# Nanobody design against a polyhydroxyalkanoic acid system protein

Target, from Hyphomicrobiales: MAKPVTITVSHELGREQALQRVRDRFDQVEKALGMGVRLDKQWNGDQLNFSAGAFGQTVTGTVDVSETDMTIVLMLPTLLAGMAGKLSETLGKQSRLLLSKE

Starting nanobody, numbered sequentially along the chain: QVQLVESGGGLVQAGGSLRLSCAASGYHEMWWPTGWFRQAPGKEREGVAAMRLMYTAYLYADSVKGRFTISRDKGKNTVYLQMDSLKPEDTATYYCAANNLQSYSMFETHWGQGTQVTVSS

All structures and binding outcomes here are computational predictions, not measurements.

## 1. Ala50, Met54 and Leu59

The first mutant changed CDR2: Ala50 to Trp, Met54 to Tyr and Leu59 to Trp. Ala50 had rested against the target's Phe55 and Leu59 against its Met83, Lys86 and Leu87, while Met54 had no consistent partner.

Predicted affinity was lower, and the starting design remained the reference. No reliable binding pose emerged, perhaps because the tryptophans crowded occupied spaces.

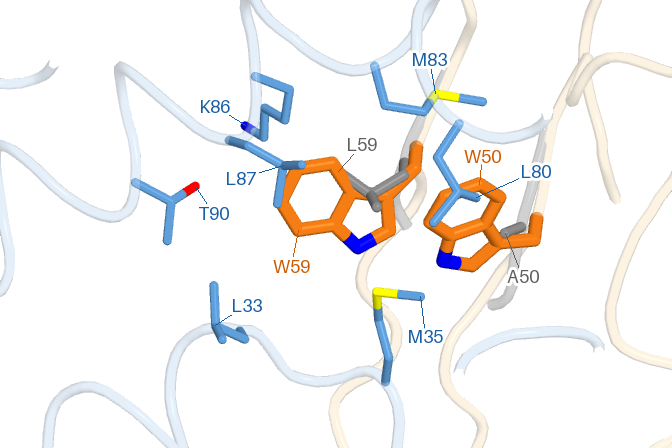
Leu59 to Trp and Ala50 to Trp near target Met83, Lys86 and Leu87, with old side chains gray, new ones orange and target residues blue. The close-ups each come from a single predicted structure, whose polar contacts are dashed; a bond that most other predictions lack is treated as absent in the text.

## 2. Thr34, Gly35 and Phe107

In CDR1, Thr34 went to Ile and Gly35 to Phe; in CDR3, Phe107 went to Thr. Thr34 had packed against the target's Phe55, which Gly35 only grazed, and Phe107 against its Leu39 and Gly53.

The mutant ranked worse, with an uncertain pose. A ring may not have fitted in glycine's place, though no mutation was tested alone.

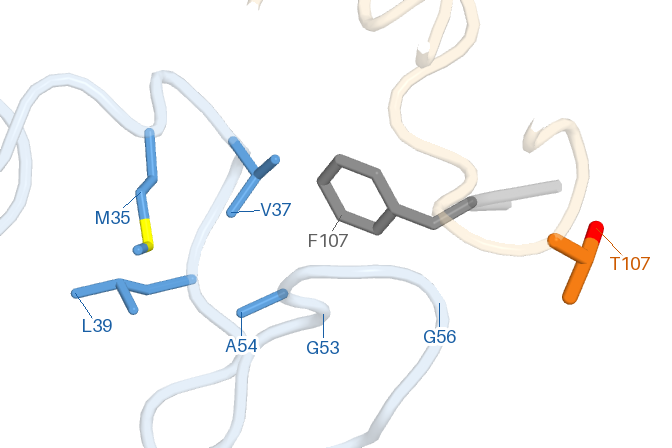
Phe107 to Thr near target Leu39 and Gly53.

## 3. Leu53, Tyr55 and Ala97

This mutant combined Leu53 to Val and Tyr55 to Lys in CDR2 with Ala97 to Asp in CDR3. Leu53 had brushed the target's Gly34 and Met35, Tyr55 had lain against its Lys31, and Ala97 against its Phe55.

It was predicted to bind far worse and could not be placed reliably. Setting lysine beside lysine, or burying a carboxylate against an aromatic ring, could have been costly.

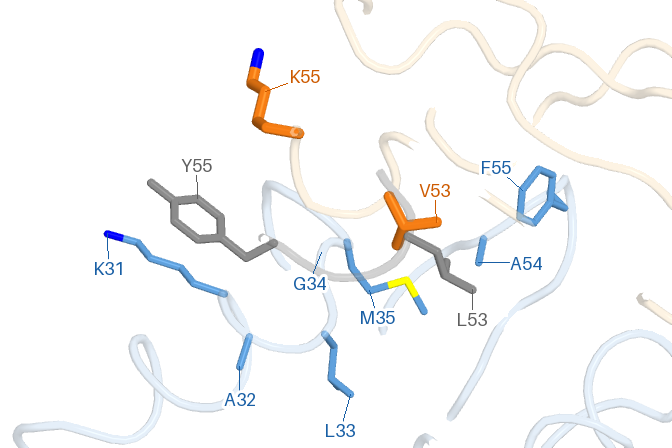
Leu53 to Val and Tyr55 to Lys, overlaid on the reference pose, near target Lys31, Gly34 and Met35.

## 4. Pro33 and Phe107

Pro33 to Gly altered a CDR1 residue with no regular partner, while Phe107 to Val removed the ring lying on the target's Leu39 and Gly53.

The pair scored above the reference and replaced it. The pose shifted: Gly33 grazed the target's Phe55, Trp32 reached its Gly36, and Val107 made no lasting contact. A more flexible CDR1 may have let the nanobody settle differently, and the Phe107 ring proved dispensable here.

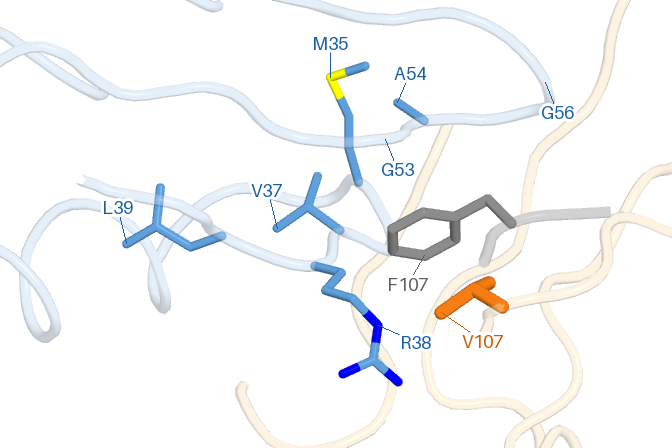
Phe107 to Val near target Val37, Leu39 and Gly53.

## 5. Trp32 and Ser105

Next came Trp32 to His in CDR1 and Ser105 to Tyr in CDR3. Trp32 had covered the target's Gly36 and Val37, and Ser105 had just reached its Arg38.

Predicted affinity was about the same, so the reference stayed. His32 lost those contacts, Tyr105 still only skimmed target Arg38, and Leu59 gained the target's Leu33. Either the tryptophan contributed little or the changes offset each other.

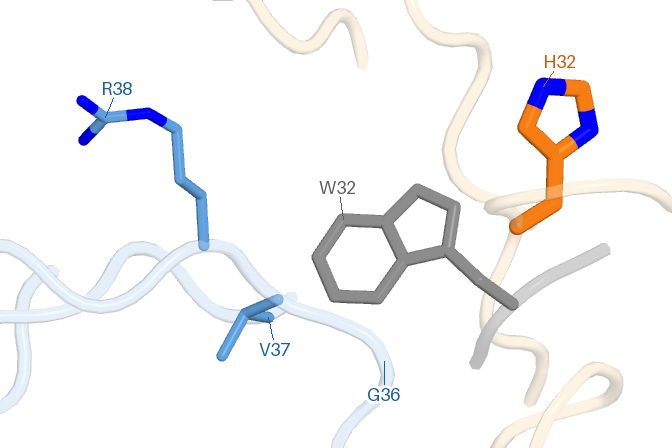
Trp32 to His beside target Gly36, Val37 and Arg38.

## 6. Ala57 and Tyr58

Ala57 to Ile and Tyr58 to Arg changed CDR2 neighbors that had lightly touched the target's Gly34 and Lys86, respectively.

The mutant ranked about level and was not kept. Ile57 packed against the target's Ala32 and Val107 against its Val37, while Arg58 remained marginal. The added nonpolar contact apparently brought no net benefit.

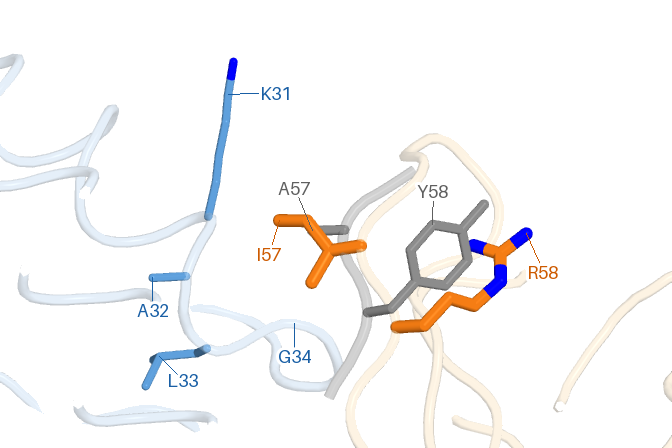
Ala57 to Ile and Tyr58 to Arg, with target Lys31 through Gly34.

## 7. Trp32 and Thr109

Trp32 to Ala was paired with Thr109 to Asp in CDR3. Trp32 had lain on the target's Gly36 and Val37; Thr109 had packed against its Phe55 and hydrogen-bonded to its Gly56 backbone.

These mutations were predicted to destabilize the complex, and no dependable pose was found. Since His32 had been tolerated, suspicion fell more on Asp109, which lacks threonine's methyl group and hydrogen-bond donor.

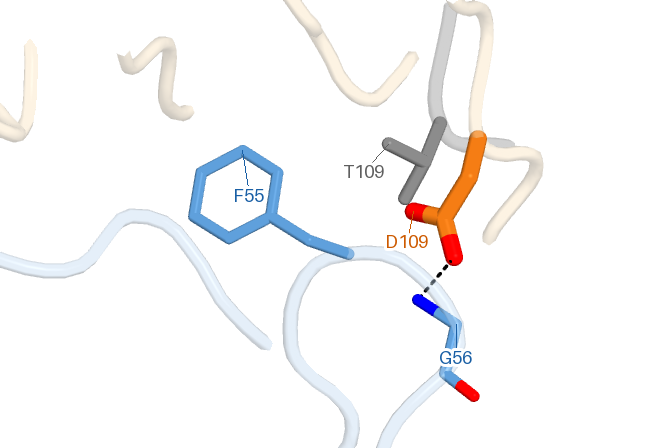
Thr109 to Asp beside target Phe55 and Gly56.

## 8. Arg52, Tyr58 and Ser105

The mutations were Arg52 to Tyr, Tyr58 to Trp and Ser105 to Gly. Arg52, in CDR2, had packed against the target's Gly34 and shared a backbone hydrogen bond with it. Tyr58 and Ser105 had only brushed its Lys86 and Arg38, respectively.

The mutant scored far below the reference, with its pose unresolved. Disturbing the close fit at position 52 was one plausible cause.

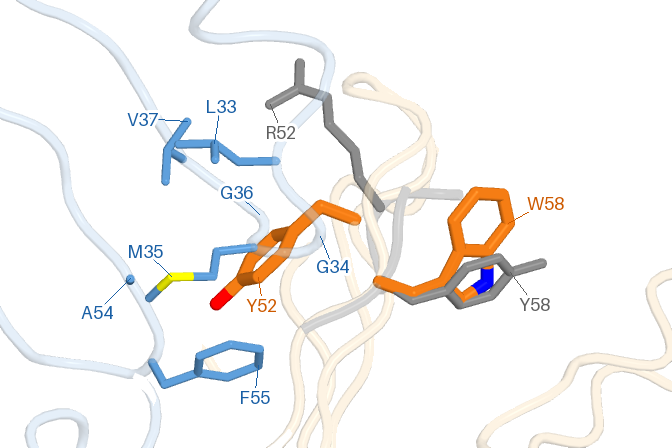
Arg52 to Tyr and Tyr58 to Trp, overlaid on the reference pose, near target Gly34 and Phe55.

## 9. Gly35 and Leu59

Gly35 went to Arg and Leu59 to Pro. The glycine had grazed the target's Phe55, and the leucine had nestled among its Met35, Met83, Lys86 and Leu87.

Predicted affinity was much lower, and the placement was unreliable. Proline probably filled that largely hydrophobic patch poorly and may have distorted the backbone, while arginine may have lacked room.

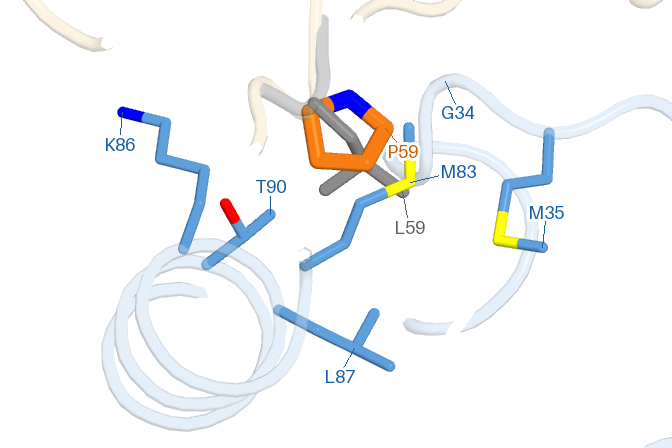
Leu59 to Pro, overlaid on the reference pose, among target Met35, Met83, Lys86 and Leu87.

## 10. Ala57 and Asn99

Ala57 to Tyr accompanied Asn99 to Asp in CDR3. The old residues had made only glancing contact, Ala57 with the target's Gly34 and Asn99 with its Phe55.

This mutant was predicted to bind better and became the reference. Tyr57 packed against the target's helical Ala32, Leu33 and Thr90, while Asp99 packed against its Phe55 and hydrogen-bonded to that residue's backbone. Tyrosine's longer reach and the new polar anchor could both have helped.

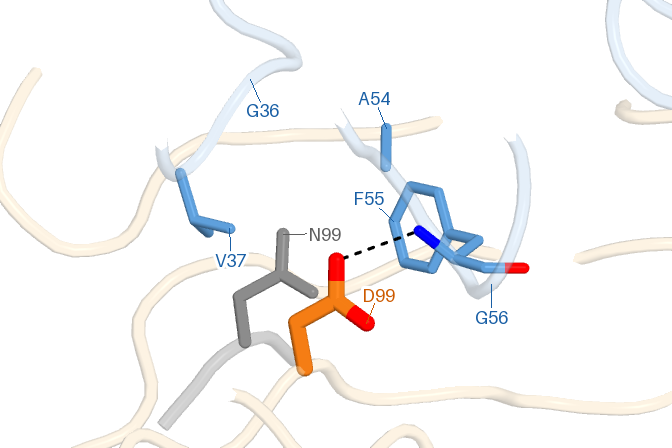
Asn99 to Asp near target Ala54, Phe55 and Gly56.

## 11. Gly35 and Leu59

Gly35 to Pro and Leu59 to Ser revisited the glycine bordering the target's Phe55 and the leucine contacting its Met35, Met83, Lys86 and Leu87.

The mutant ranked far worse and had no trustworthy pose. Small, polar serine likely left the patch uncovered, and proline may have strained CDR1.

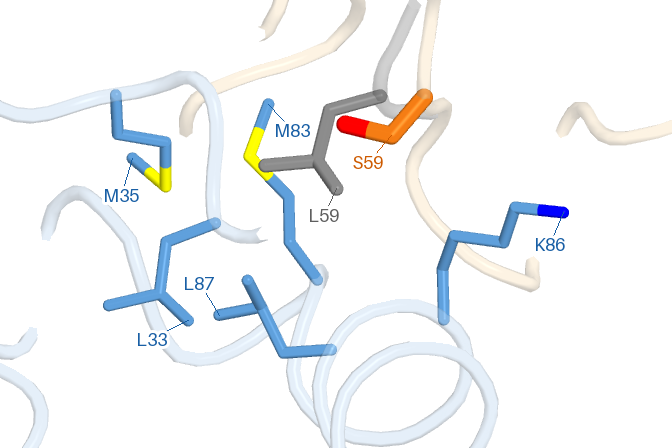
Leu59 to Ser, overlaid on the reference pose, among target Met35, Met83, Lys86 and Leu87.

## 12. Gly33, Thr34 and Gly35

Gly33 to Asn, Thr34 to Ile and Gly35 to Tyr rewrote a CDR1 stretch in light contact with the target's Phe55.

The complex was predicted to be strongly destabilized, and its geometry was uncertain. Every mutant replacing Gly35 had now lost ground, suggesting tight space or a backbone requirement, although other mutations always came with it.

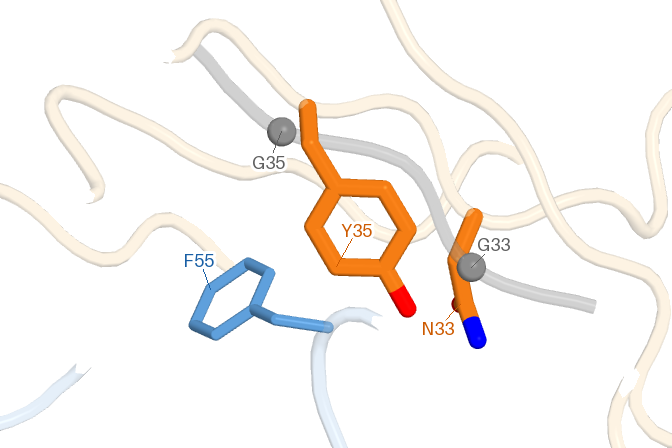
Gly35 to Tyr and Gly33 to Asn beside target Phe55.

## 13. Tyr57 and Asp99

Tyr57 went to Leu and Asp99 to Gly. Tyr57 had spanned the target's Ala32, Leu33 and Thr90, and Asp99 had held its Phe55 through packing and a hydrogen bond to the backbone.

Predicted affinity fell sharply. Leu57 only skimmed the same partners, and Gly99 had no persistent contact. This supported the value of the Tyr57 and Asp99 pair without separating their contributions.

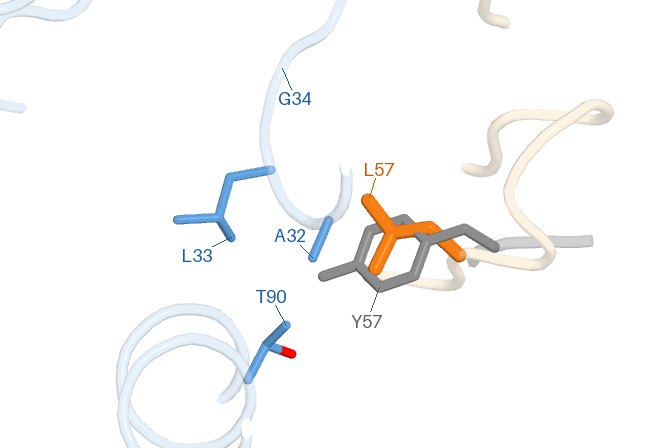
Tyr57 to Leu near target Ala32, Leu33 and Thr90.

## 14. Trp32, Tyr55 and Tyr58

This mutant carried Trp32 to Leu, Tyr55 to Thr and Tyr58 to Ile. Trp32 had rested on the target's Val37, Tyr55 had by now no regular partner, and Tyr58 had grazed its Lys86.

It ranked better and became the reference. Leu32 lightly touched target Val37, Thr55 its Lys31 and Gly34, and Ile58 its Lys86. Val107 gained the target's Arg38, while Leu59 lost its Met35. These contacts did not clearly explain the gain.

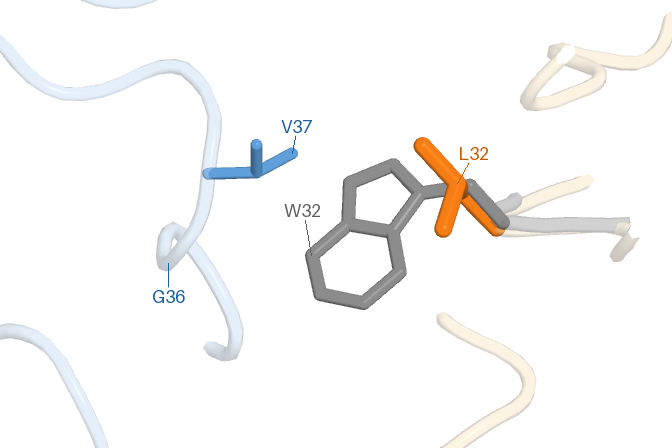
Trp32 to Leu beside target Gly36 and Val37.

## 15. Thr34 and Tyr104

Thr34 to Met changed a residue at the edge of the target's Phe55, and Tyr104 to Pro a CDR3 residue without stable contacts.

The mutant scored about the same, leaving the reference in place. Met34 still only brushed target Phe55 and Pro104 stayed unengaged, suggesting that neither position contributed much.

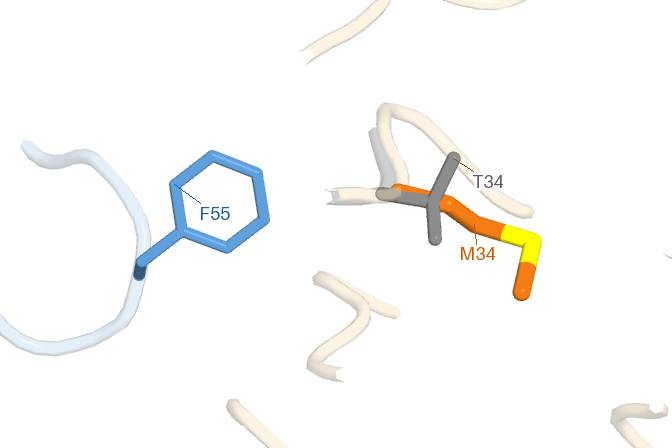
Thr34 to Met beside target Phe55.

## 16. Thr34 and Arg52

Thr34 to Trp was combined with Arg52 to Tyr. Thr34 had skimmed the target's Phe55, and Arg52 had hydrogen-bonded to its Gly34 backbone.

The mutant was predicted to bind worse. Trp34 remained marginal, while Tyr52 packed against the target's Met35, Gly36, Ala54 and Phe55 but lacked the hydrogen bond. Tyr57 also lost the target's Leu33. The new packing may not have repaid these losses.

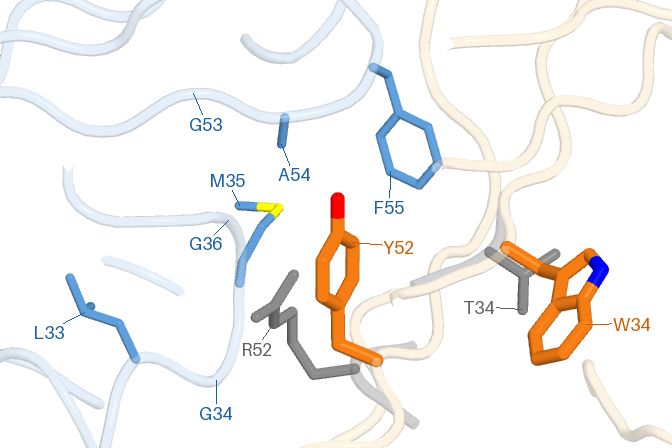
Arg52 to Tyr and Thr34 to Trp near target Gly34, Met35, Ala54 and Phe55.

## The final design

Mutant 14 was the best overall, retaining the mutations from mutants 4 and 10. It ranked far better than the start, with moderate confidence in its predicted interface.

Final sequence: QVQLVESGGGLVQAGGSLRLSCAASGYHEMWLGTGWFRQAPGKEREGVAAMRLMTTYILYADSVKGRFTISRDKGKNTVYLQMDSLKPEDTATYYCAADNLQSYSMVETHWGQGTQVTVSS

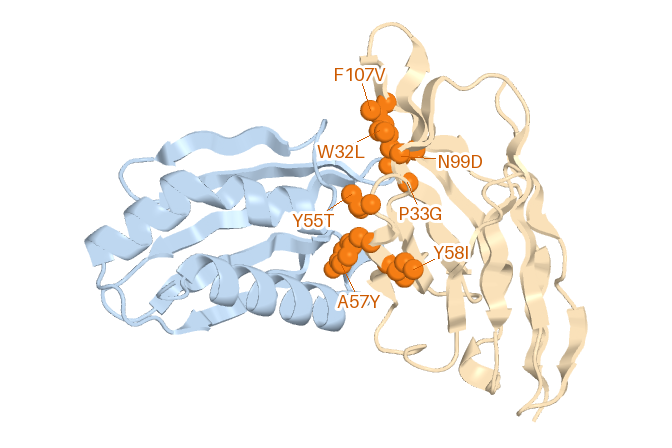
The final complex, with the target pale blue, the binder pale orange and side chains differing from the start as orange spheres.

## What this target wants

The predictions favored enclosing the target's loop residue Phe55 with the binder's Phe37, compact Ala50 and Ala97, and Asp99 and Thr109, which also hydrogen-bonded to the backbone there. Framework Phe37, Arg45 and Trp111 packed against the target's helical Leu79, while Gly47 and Asp62 formed backbone hydrogen bonds to its Leu79 and Gly82. These framework positions were never varied.

In CDR2, the predictions favored a medium hydrophobic side chain, Leu59, against the target's Met83, Lys86 and Leu87. They also favored Arg52, bonded to its Gly34 backbone, and Tyr57, whose ring and hydroxyl suited packing on its Leu33 and hydrogen bonding to its Thr90. Binder positions 32, 55, 58 and 107 did not need aromatic rings.

The predictions disfavored mutants that replaced the binder's Gly35 or Leu59, put bulky rings at 50 or 52, or placed aspartate at 97 or 109. Because every mutant combined mutations, each of these preferences remained an inference.